# Fitting a minibinder to a DUF3846 domain

A protein surface that mixes oily side chains with charged ones poses a double problem: a binder has to cover the hydrophobic groups without stranding the charges beside them. The target here, a DUF3846 domain-containing protein from Eubacteriales, presented such a surface, with aromatic and leucine side chains lying among arginines and aspartates on a helix and a nearby loop.

Target sequence: MSENEIRVLYVQPGKYPEERTIPNTLRALQELVGGDIECCRPWRDSVCVICNDSGKIDGLPPNRLYGHTDFLAGSFVVCGNGGEDFISLTDRQVFLYERLYHNPVVFLPTPHGLLPMKCTPEQYEQFQRDGNKLKIKPIDHGER

Starting minibinder, 77 residues: MKSLKKLKKIVEELEKNEDESVATLLKIRERLKKEFGDKSDEVEEAIIKYVINGQSSDEEEADKALEKALEIFEEEQ

The two are predicted to dock like this:
């Protein structure tokens, strides 16, 4: 059983989740994630987390945590899992998953790996500017 | 003790809230803010993880999330 349009959460790096109604089509999902899709089921609840299939290889920015130590790369979509079809999120699911994914996350490199830190969108943009400046490193002893 | 009973009641309401309106869910959020203050968002996330994993048969990870929420609350006591 399929719906012509579905209500989903759209989660972009550095932004609060956004509720959207989209066509229930592969193309619409591909446009939101920026490529071929991968469907993940990180929880027992009946949702799918749809992300870019090659997002990490393509260098898409880390977005939110996946499990304890991994991350979802790039924009992703949360929708209902109808078994054979994707379906709309219920009002309850929108409420719960918006809270779960509410805060943007910066992933700071440390000697022990990436450190996720919740932030606001404004803080996320600030970190992105500072990181870009840091990529233009001062000359010290012959660049690495 | 009294706050622990309130937390367990809130979790029960979320677990059984397939038909509850968004207004009811917002009241639960406001209650969490009242009970847990600065830590309410962290507690809410832990409860949500418990609920979305506890709707299946895998209780161990959900129980760990709820235990963290209770631990945070007990430190506030």
């Amino acid at each position: 059983m399929s719906e012509n349009e579905i209500r989903v959460l759209y989660v972009q790096p550095g932004k609060y989740p956004e509720e959207r109604t989209i066509p229930n089509t592969l193309r619409a999902l591909q446009e939101l994630v920026g490529g071929d899709i991968e469907c993940c089921r990180p929880w027992r609840d009946s949702v799918c987390v749809i992300c870019n299939d090659s997002g990490k290889i393509d260098g898409l920015p880390p977005n939110r945590l996946y499990g304890h130590t991994d991350f979802l790369a790039g924009s992703f979509v949360v929708c209902g899992n109808g078994g054979e079809d994707f379906i709309s999120l219920t009002d309850r699911q929108v409420f719960l998953y918006e809270r779960l994914y509410h805060n943007p996350v910066v992933f700071l490199p440390t000697p022990h790996g990436l450190l996720p830190m919740k932030c606001t969108p404004e803080q996320y943009e600030q970190f992105q500017r500072d990181g870009n400046k840091l990529k233009i490193k001062p000359i010290d002893h012959g660049e690495r | 003790m009294k706050s622990l009973k309130k937390l367990k009641k809130i979790v029960e309401e979320l677990e059984k809230n397939e038909d509850e309106s968004v207004a009811t869910l917002l009241k639960i959020r406001e209650r969490l803010k009242k009970e847990f203050g600065d830590k309410s968002d962290e507690v809410e996330e832990a409860i949500i993880k418990y609920v979305i994993n506890g709707q299946s048969s895998d209780e161990e990870e959900a129980d760990k999330a709820l235990e963290k929420a209770l631990e945070i609350f007990e430190e506030e006591q």

All structures and outcomes described here came from computational prediction, and none was measured.

At the start, the binder's first helix and the loop after it hydrogen-bonded to target Arg92. Its second helix lay against target Asp91, Arg92 and Phe95. Its third helix ran past target Leu96, Arg99, Leu100 and Lys118 to the loop bearing Trp43, Arg44 and Asp45. Each variant carried several binder mutations and was compared with the template, the best design up to that point.

## I48V, K49R, Q55D and F73H

Our model suggested that these mutations enhanced recognition of the target, and the variant became the template. In the third helix, the smaller Val48 kept isoleucine's contacts with target Leu96 and Arg99, while Arg49 lay against target Leu100 as lysine had. Positions 55 and 73 made no lasting contact before or after. Binder Glu45 newly touched target Arg99, which may reflect a closer fit, but no single mutation could be credited.

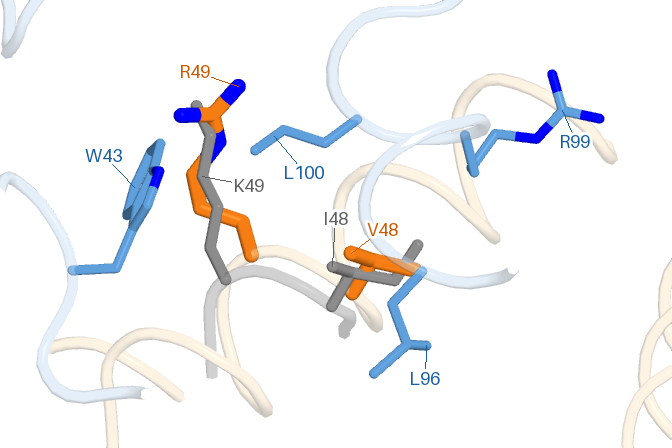
I48V and K49R beside target Trp43, Leu96, Arg99 and Leu100, with old side chains in gray, new ones in orange and target residues in blue. In every panel, a dashed line is a polar contact in that particular model; the text follows the consensus of the predictions, so the two can differ.

## E18P and E20A

This variant's predicted binding outperformed the template's, and both mutations were carried forward. The two loop glutamates had only grazed target Arg92. Their replacements did likewise, with Pro18 also brushing target Thr90 and Ala20 brushing target Asp91. Such faint contacts explained little, though proline may have stiffened the loop, and shedding negative charge near Asp91 may have helped.

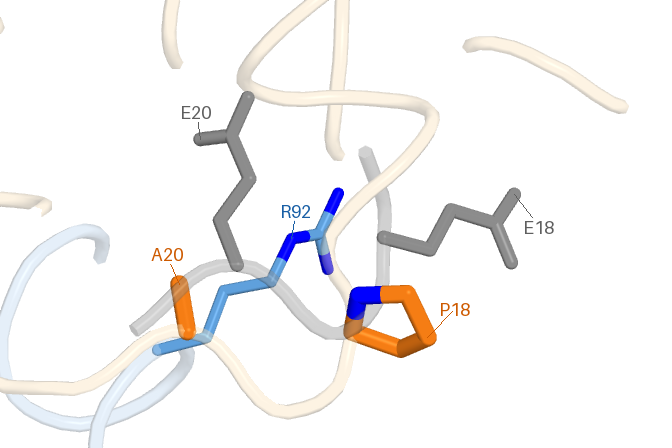
E18P and E20A near target Arg92.

## L25E, E44D and E61R

These mutations were likely a major setback, and the template stayed. The variant could not be placed reliably on the target. Binder Leu25 had rested on target Arg92 and Phe95, so glutamate put a charge where a hydrocarbon had covered an aromatic ring. E44D shortened a side chain that had touched Phe95 and formed a salt bridge with target Arg99. Binder Glu61 had made only a hydrogen bond, leaving the two packing positions as the likelier causes.

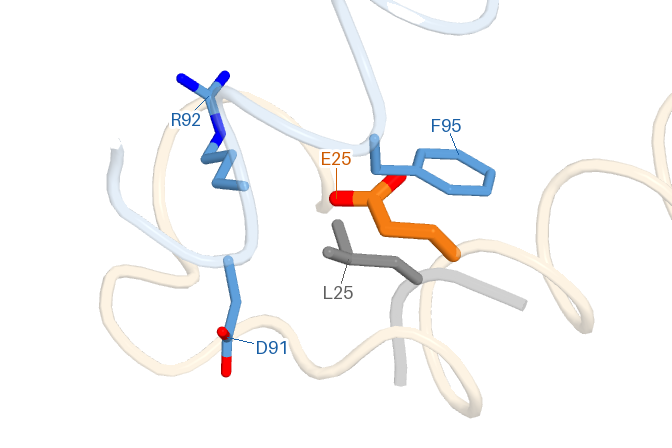
L25E beside target Asp91, Arg92 and Phe95.

## V22N, R29H and E45Y

Modelled in complex with the target, this variant seemed a much weaker binder and was dropped. In the second helix, Asn22 still met target Asp91 and His29 still met target Phe95. Tyr45 lay on target Leu100, giving up glutamate's contact with Arg99 and its salt bridge to Lys118. Binder Asp41 and Val48 also stopped packing against Arg99. The new aromatic contact apparently could not repay these losses.

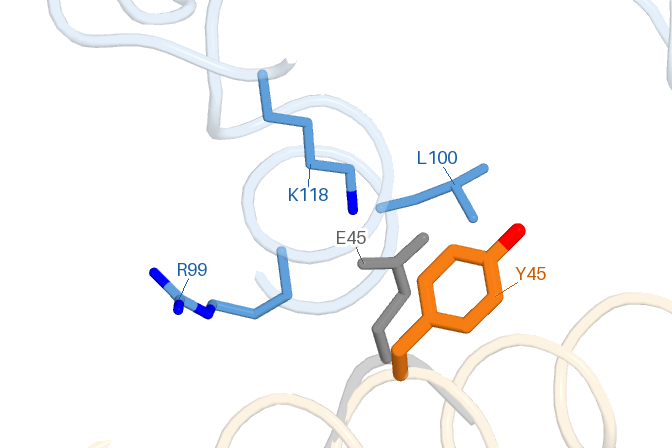
E45Y among target Arg99, Leu100 and Lys118.

## E44D and I52N

With this pair, the binder was predicted to hold the target far more loosely, and the template was kept. No dependable binding arrangement emerged. At the end of the third helix, Ile52 had nestled against target Trp43, Asp45 and Tyr97, its backbone hydrogen-bonded to those of Arg44 and Asp45. A polar asparagine was probably a poor match for those rings, although the shortened side chain at binder position 44 could also have been responsible.

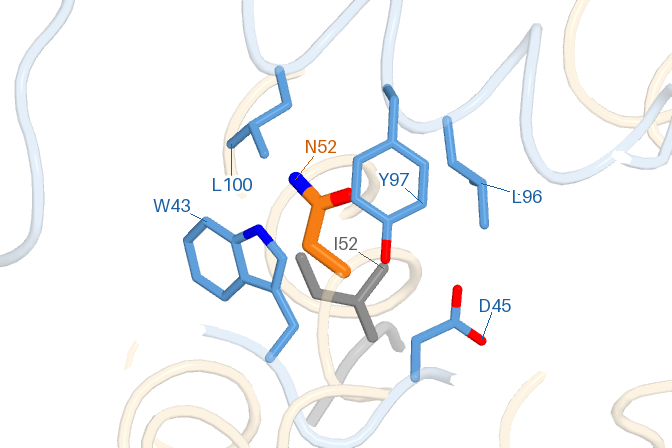
I52N, laid onto the template's pose, with target Trp43, Asp45, Leu96, Tyr97 and Leu100.

## R29L, D41P and R49K

Predicted affinity decreased sharply, and the variant was set aside. Leu29 kept the contact with target Phe95 and removed a positive charge close to target Arg99, while Lys49 touched target Trp43 as well as Leu100. Pro41, however, abandoned aspartate's salt bridge to Arg99, and binder Glu44 and Val48 no longer packed against that arginine. Proline lacks a backbone amide hydrogen and may also have disturbed the third helix.

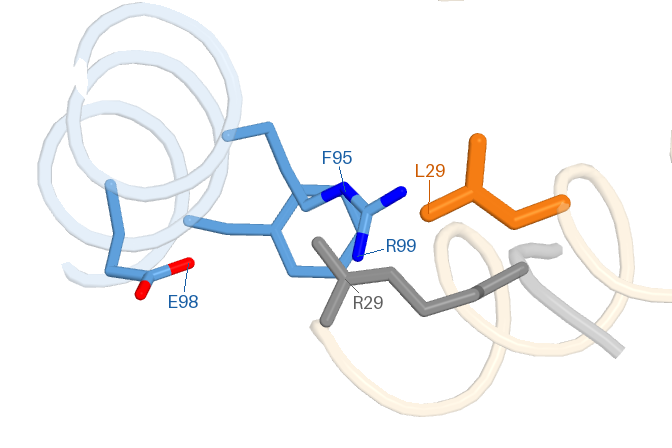
R29L beside target Phe95, Glu98 and Arg99.

## L26M and E44R

Our model suggested that these mutations severely hindered recognition, so neither was kept. The complex had no trustworthy geometry. Binder Leu26 had only skimmed target Phe95, making methionine a modest change. E44R reversed a charge directly opposite target Arg99, and repulsion between the two arginines was the more plausible explanation.

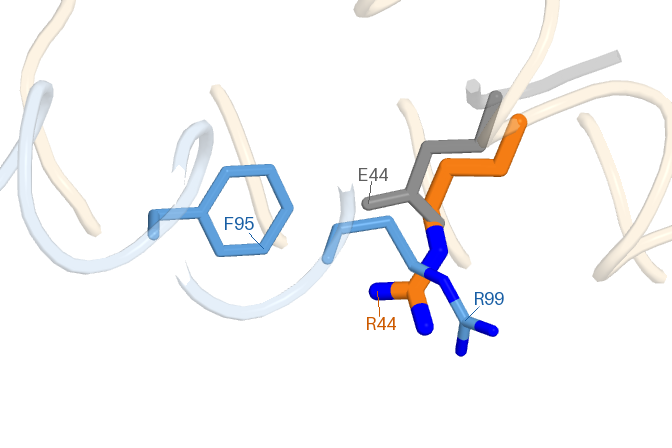
E44R beside target Phe95 and Arg99.

## V22K, L26M, I52Y and N53Y

This variant underperformed the template in predicted binding and was discarded. The binder shifted on the target. Lys22 lost valine's contact with target Asp91, while Met26 settled against target Phe95. Tyr52 left the site occupied by isoleucine, instead touching target Leu96 and hydrogen-bonding to Arg92. Tyr53 took over target Tyr97 and, like asparagine before it, touched Trp43 and bonded to the Arg44 backbone. The bulky rings seemed to force a different, less favorable fit.

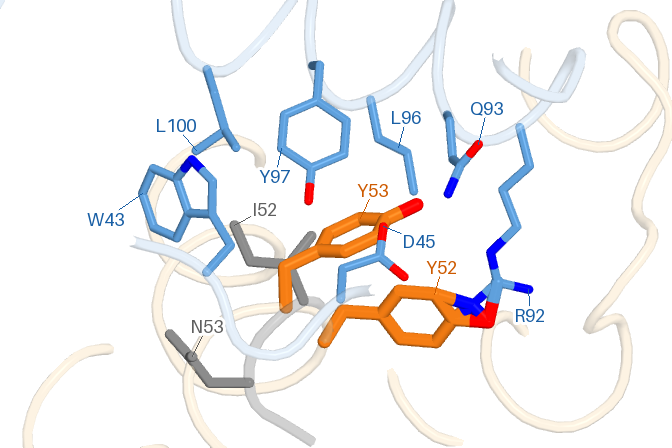
I52Y and N53Y with target Trp43, Asp45, Arg92, Leu96 and Tyr97 among the surrounding residues.

## R29V, E44I, E45V and S56R

This combination was likely a large step backward, and the template stood. The prediction gave no convincing complex. Binder Arg29's long reach to target Phe95 was cut short, and the glutamates paired with target Arg99 and Lys118 both became β-branched hydrophobes, which tend to suit helices less well. Binder Ser56 had made no stable contact. Reduced packing, lost charge pairs and helix strain could each have contributed.

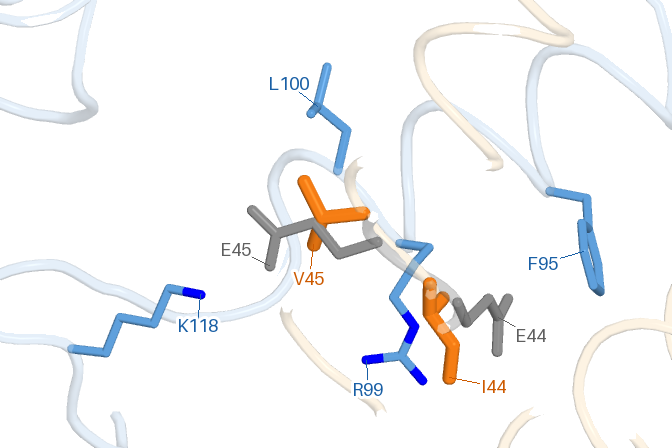
E44I and E45V, laid onto the template's pose, with target Phe95, Arg99, Leu100 and Lys118.

## L14R, R29A and E61S

In the modelled complex, this variant appeared to be a far weaker binder, and it was not pursued. Its position on the target was uncertain. Leu14, in the first helix, had hydrogen-bonded through its backbone to target Arg92, so arginine there risked repulsion. Ala29 was probably too short to cover target Phe95. E61S removed the side chain that had made a hydrogen bond from the fourth helix, with unclear effect.

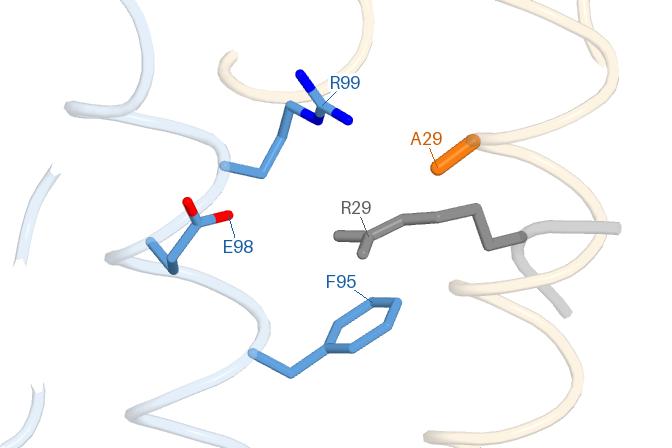
R29A, laid onto the template's pose, with target Phe95, Glu98 and Arg99.

## K5E, Y50I and A69V

With these mutations, the binder was predicted to grip the target more tightly, and all three entered the template. They lay in the first, third and fourth helices, and none touched the target consistently before or after. The contacts therefore did not explain the gain, which may have come from the binder's internal packing or overall charge.

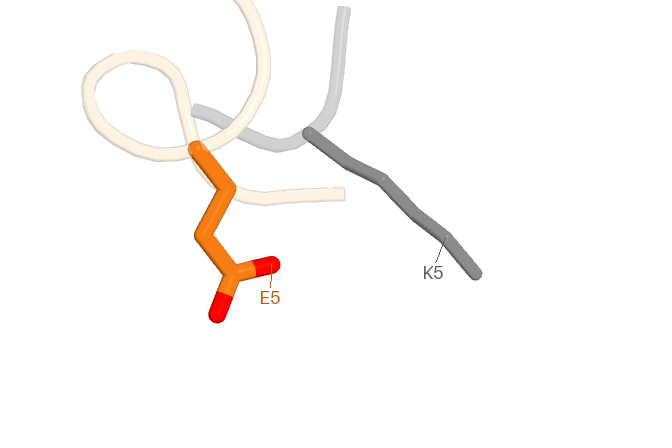
K5E, with no target residue close enough to be drawn.

## S56P, A62I and E75G

Predicted affinity increased, and this variant became the template. Binder Ser56, in the loop after the third helix, had lightly brushed target Arg44, whereas none of the three new residues made lasting contact. Nearby, binder Asn53 and Gly54 gained hydrogen bonds to Arg44. Elsewhere, binder Asn17 lost its bond to target Arg92, and Leu26 its packing against target Phe95. Proline may have shaped the loop favorably, but it was not tested alone.

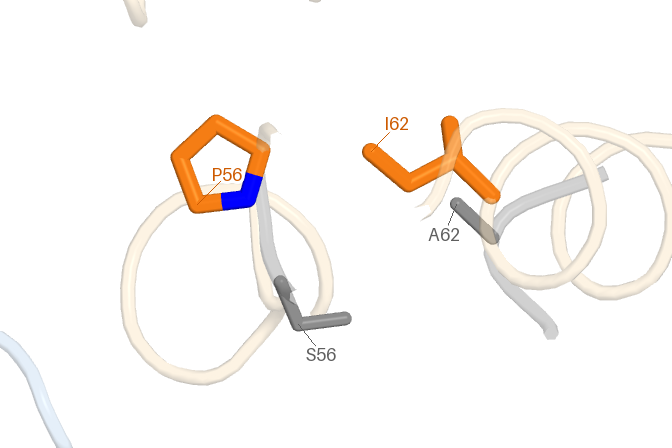
S56P and A62I, with the old binder laid onto the new pose and no target residue close enough to be drawn.

## E44L and I47V

Our model suggested that this pair left recognition about the same, so the template was retained. Leu44 lay against target Phe95 and Arg99 as glutamate had, but could form no salt bridge. Binder position 47 stayed out of contact. The Glu44 charge thus seemed dispensable when a suitably shaped hydrocarbon filled its place, a reminder that glutamate also packs through its methylene groups.

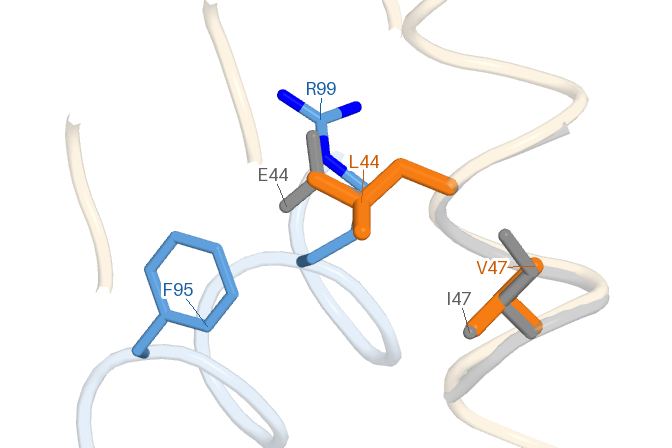
E44L and I47V, with target Phe95 and Arg99.

## P18R, E45W and V48K

This variant's predicted binding fell far short of the template's, and it was dropped. No credible docking arrangement was found. Lys48 put a positive charge where valine had fitted against target Leu96 and Arg99. Trp45 removed the acidic partner of target Lys118, and Arg18 added a like charge near target Arg92. Each change plausibly worked against this basic surface.

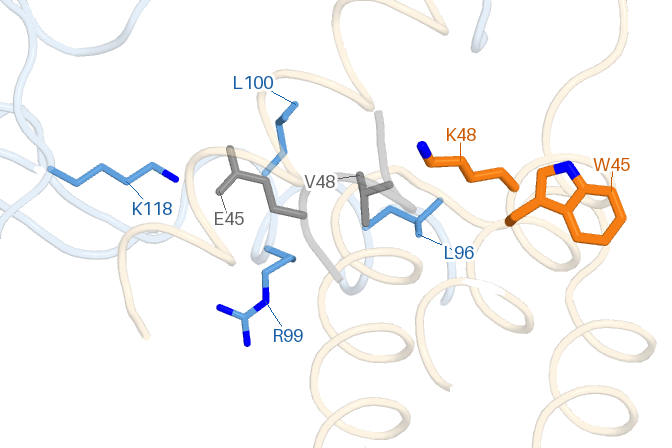
E45W and V48K, laid onto the template's pose, with target Leu96, Arg99, Leu100 and Lys118.

## P18E, R29L, D41P and R49E

These mutations were likely a serious setback and were not adopted. Glu18 only grazed target Arg92, Leu29 stayed on target Phe95, and Glu49 touched target Trp43 and Leu100. Pro41 again forfeited the salt bridge to target Arg99, and binder Glu45 lost its contact there too. Several new hydrophobic contacts did not appear to compensate. Because R29L and D41P again came together, their effects could not be separated.

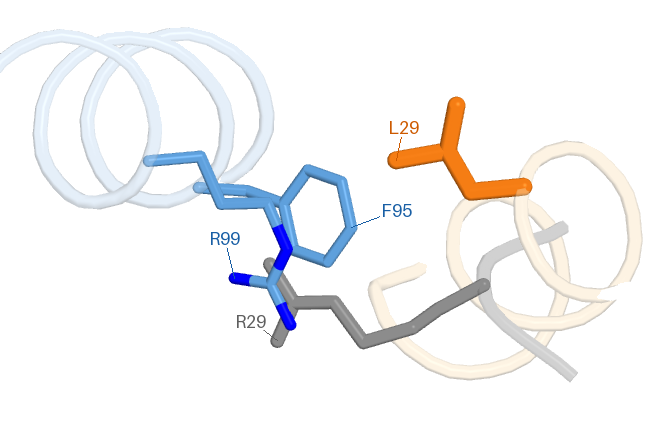
R29L beside target Phe95 and Arg99.

## L14V and L26F

Modelled with the target, this variant seemed to bind much more weakly, and the template stayed. Val14 kept the backbone hydrogen bond to target Arg92 but lost leucine's contact with target Leu96. Phe26 pressed against target Phe95, which leucine had scarcely reached. The shorter valine may have left a gap, or the larger ring may have crowded the interface.

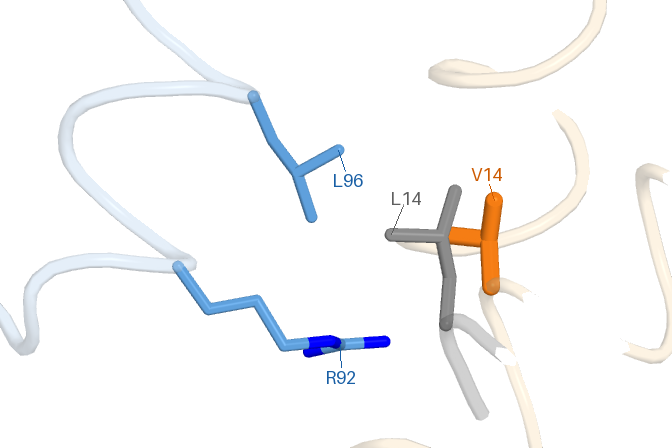
L14V beside target Arg92 and Leu96.

## The resulting design

The best design combined K5E, E18P, E20A, I48V, K49R, Y50I, Q55D, S56P, A62I, A69V, F73H and E75G. It was predicted to bind far better than the starting design, with a confidently modelled interface.

Final sequence: MKSLEKLKKIVEELEKNPDASVATLLKIRERLKKEFGDKSDEVEEAIVRIVINGDPSDEEEIDKALEKVLEIHEGEQ

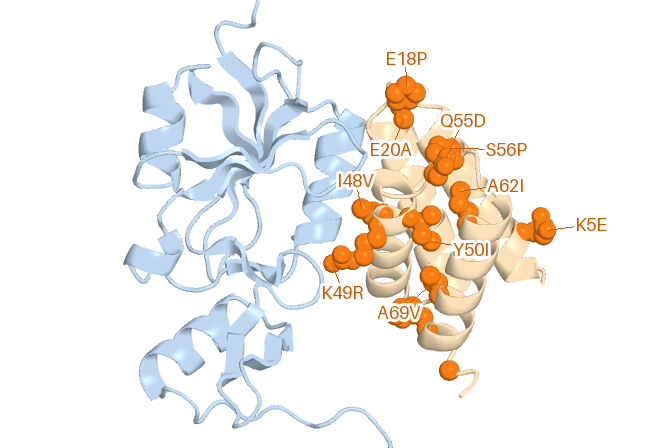
The final complex, with the target in pale blue, the binder in pale orange and side chains that differ from the start as orange spheres.

## What this target wants

The predictions favored aliphatic side chains over the target's hydrophobic patch: binder Leu25 on Phe95, Leu14 and Val48 on Leu96, and Ile52 against Trp43, Leu96 and Tyr97. At the edges, they favored binder Val22 by target Asp91 and the long Arg29 and Arg49 over target Phe95 and Leu100. Every variant replacing Arg29 fared much worse, despite its proximity to target Arg99, though each carried other mutations.

The preferred designs paired binder Asp41 with target Arg99 and binder Glu45 with target Lys118, while binder position 44 accepted glutamate or leucine. Hydrogen bonds from binder residues 52 to 54 secured the target's Arg44 and Asp45 loop.

The predictions disfavored variants that put polar groups or bulky rings into the central contacts, added positive charge opposite the target's arginines, or placed proline at binder position 41. These remain inferences from combined mutations. The modelled gains came from keeping the central chemistry while making conservative substitutions and altering the loops and scaffold around it.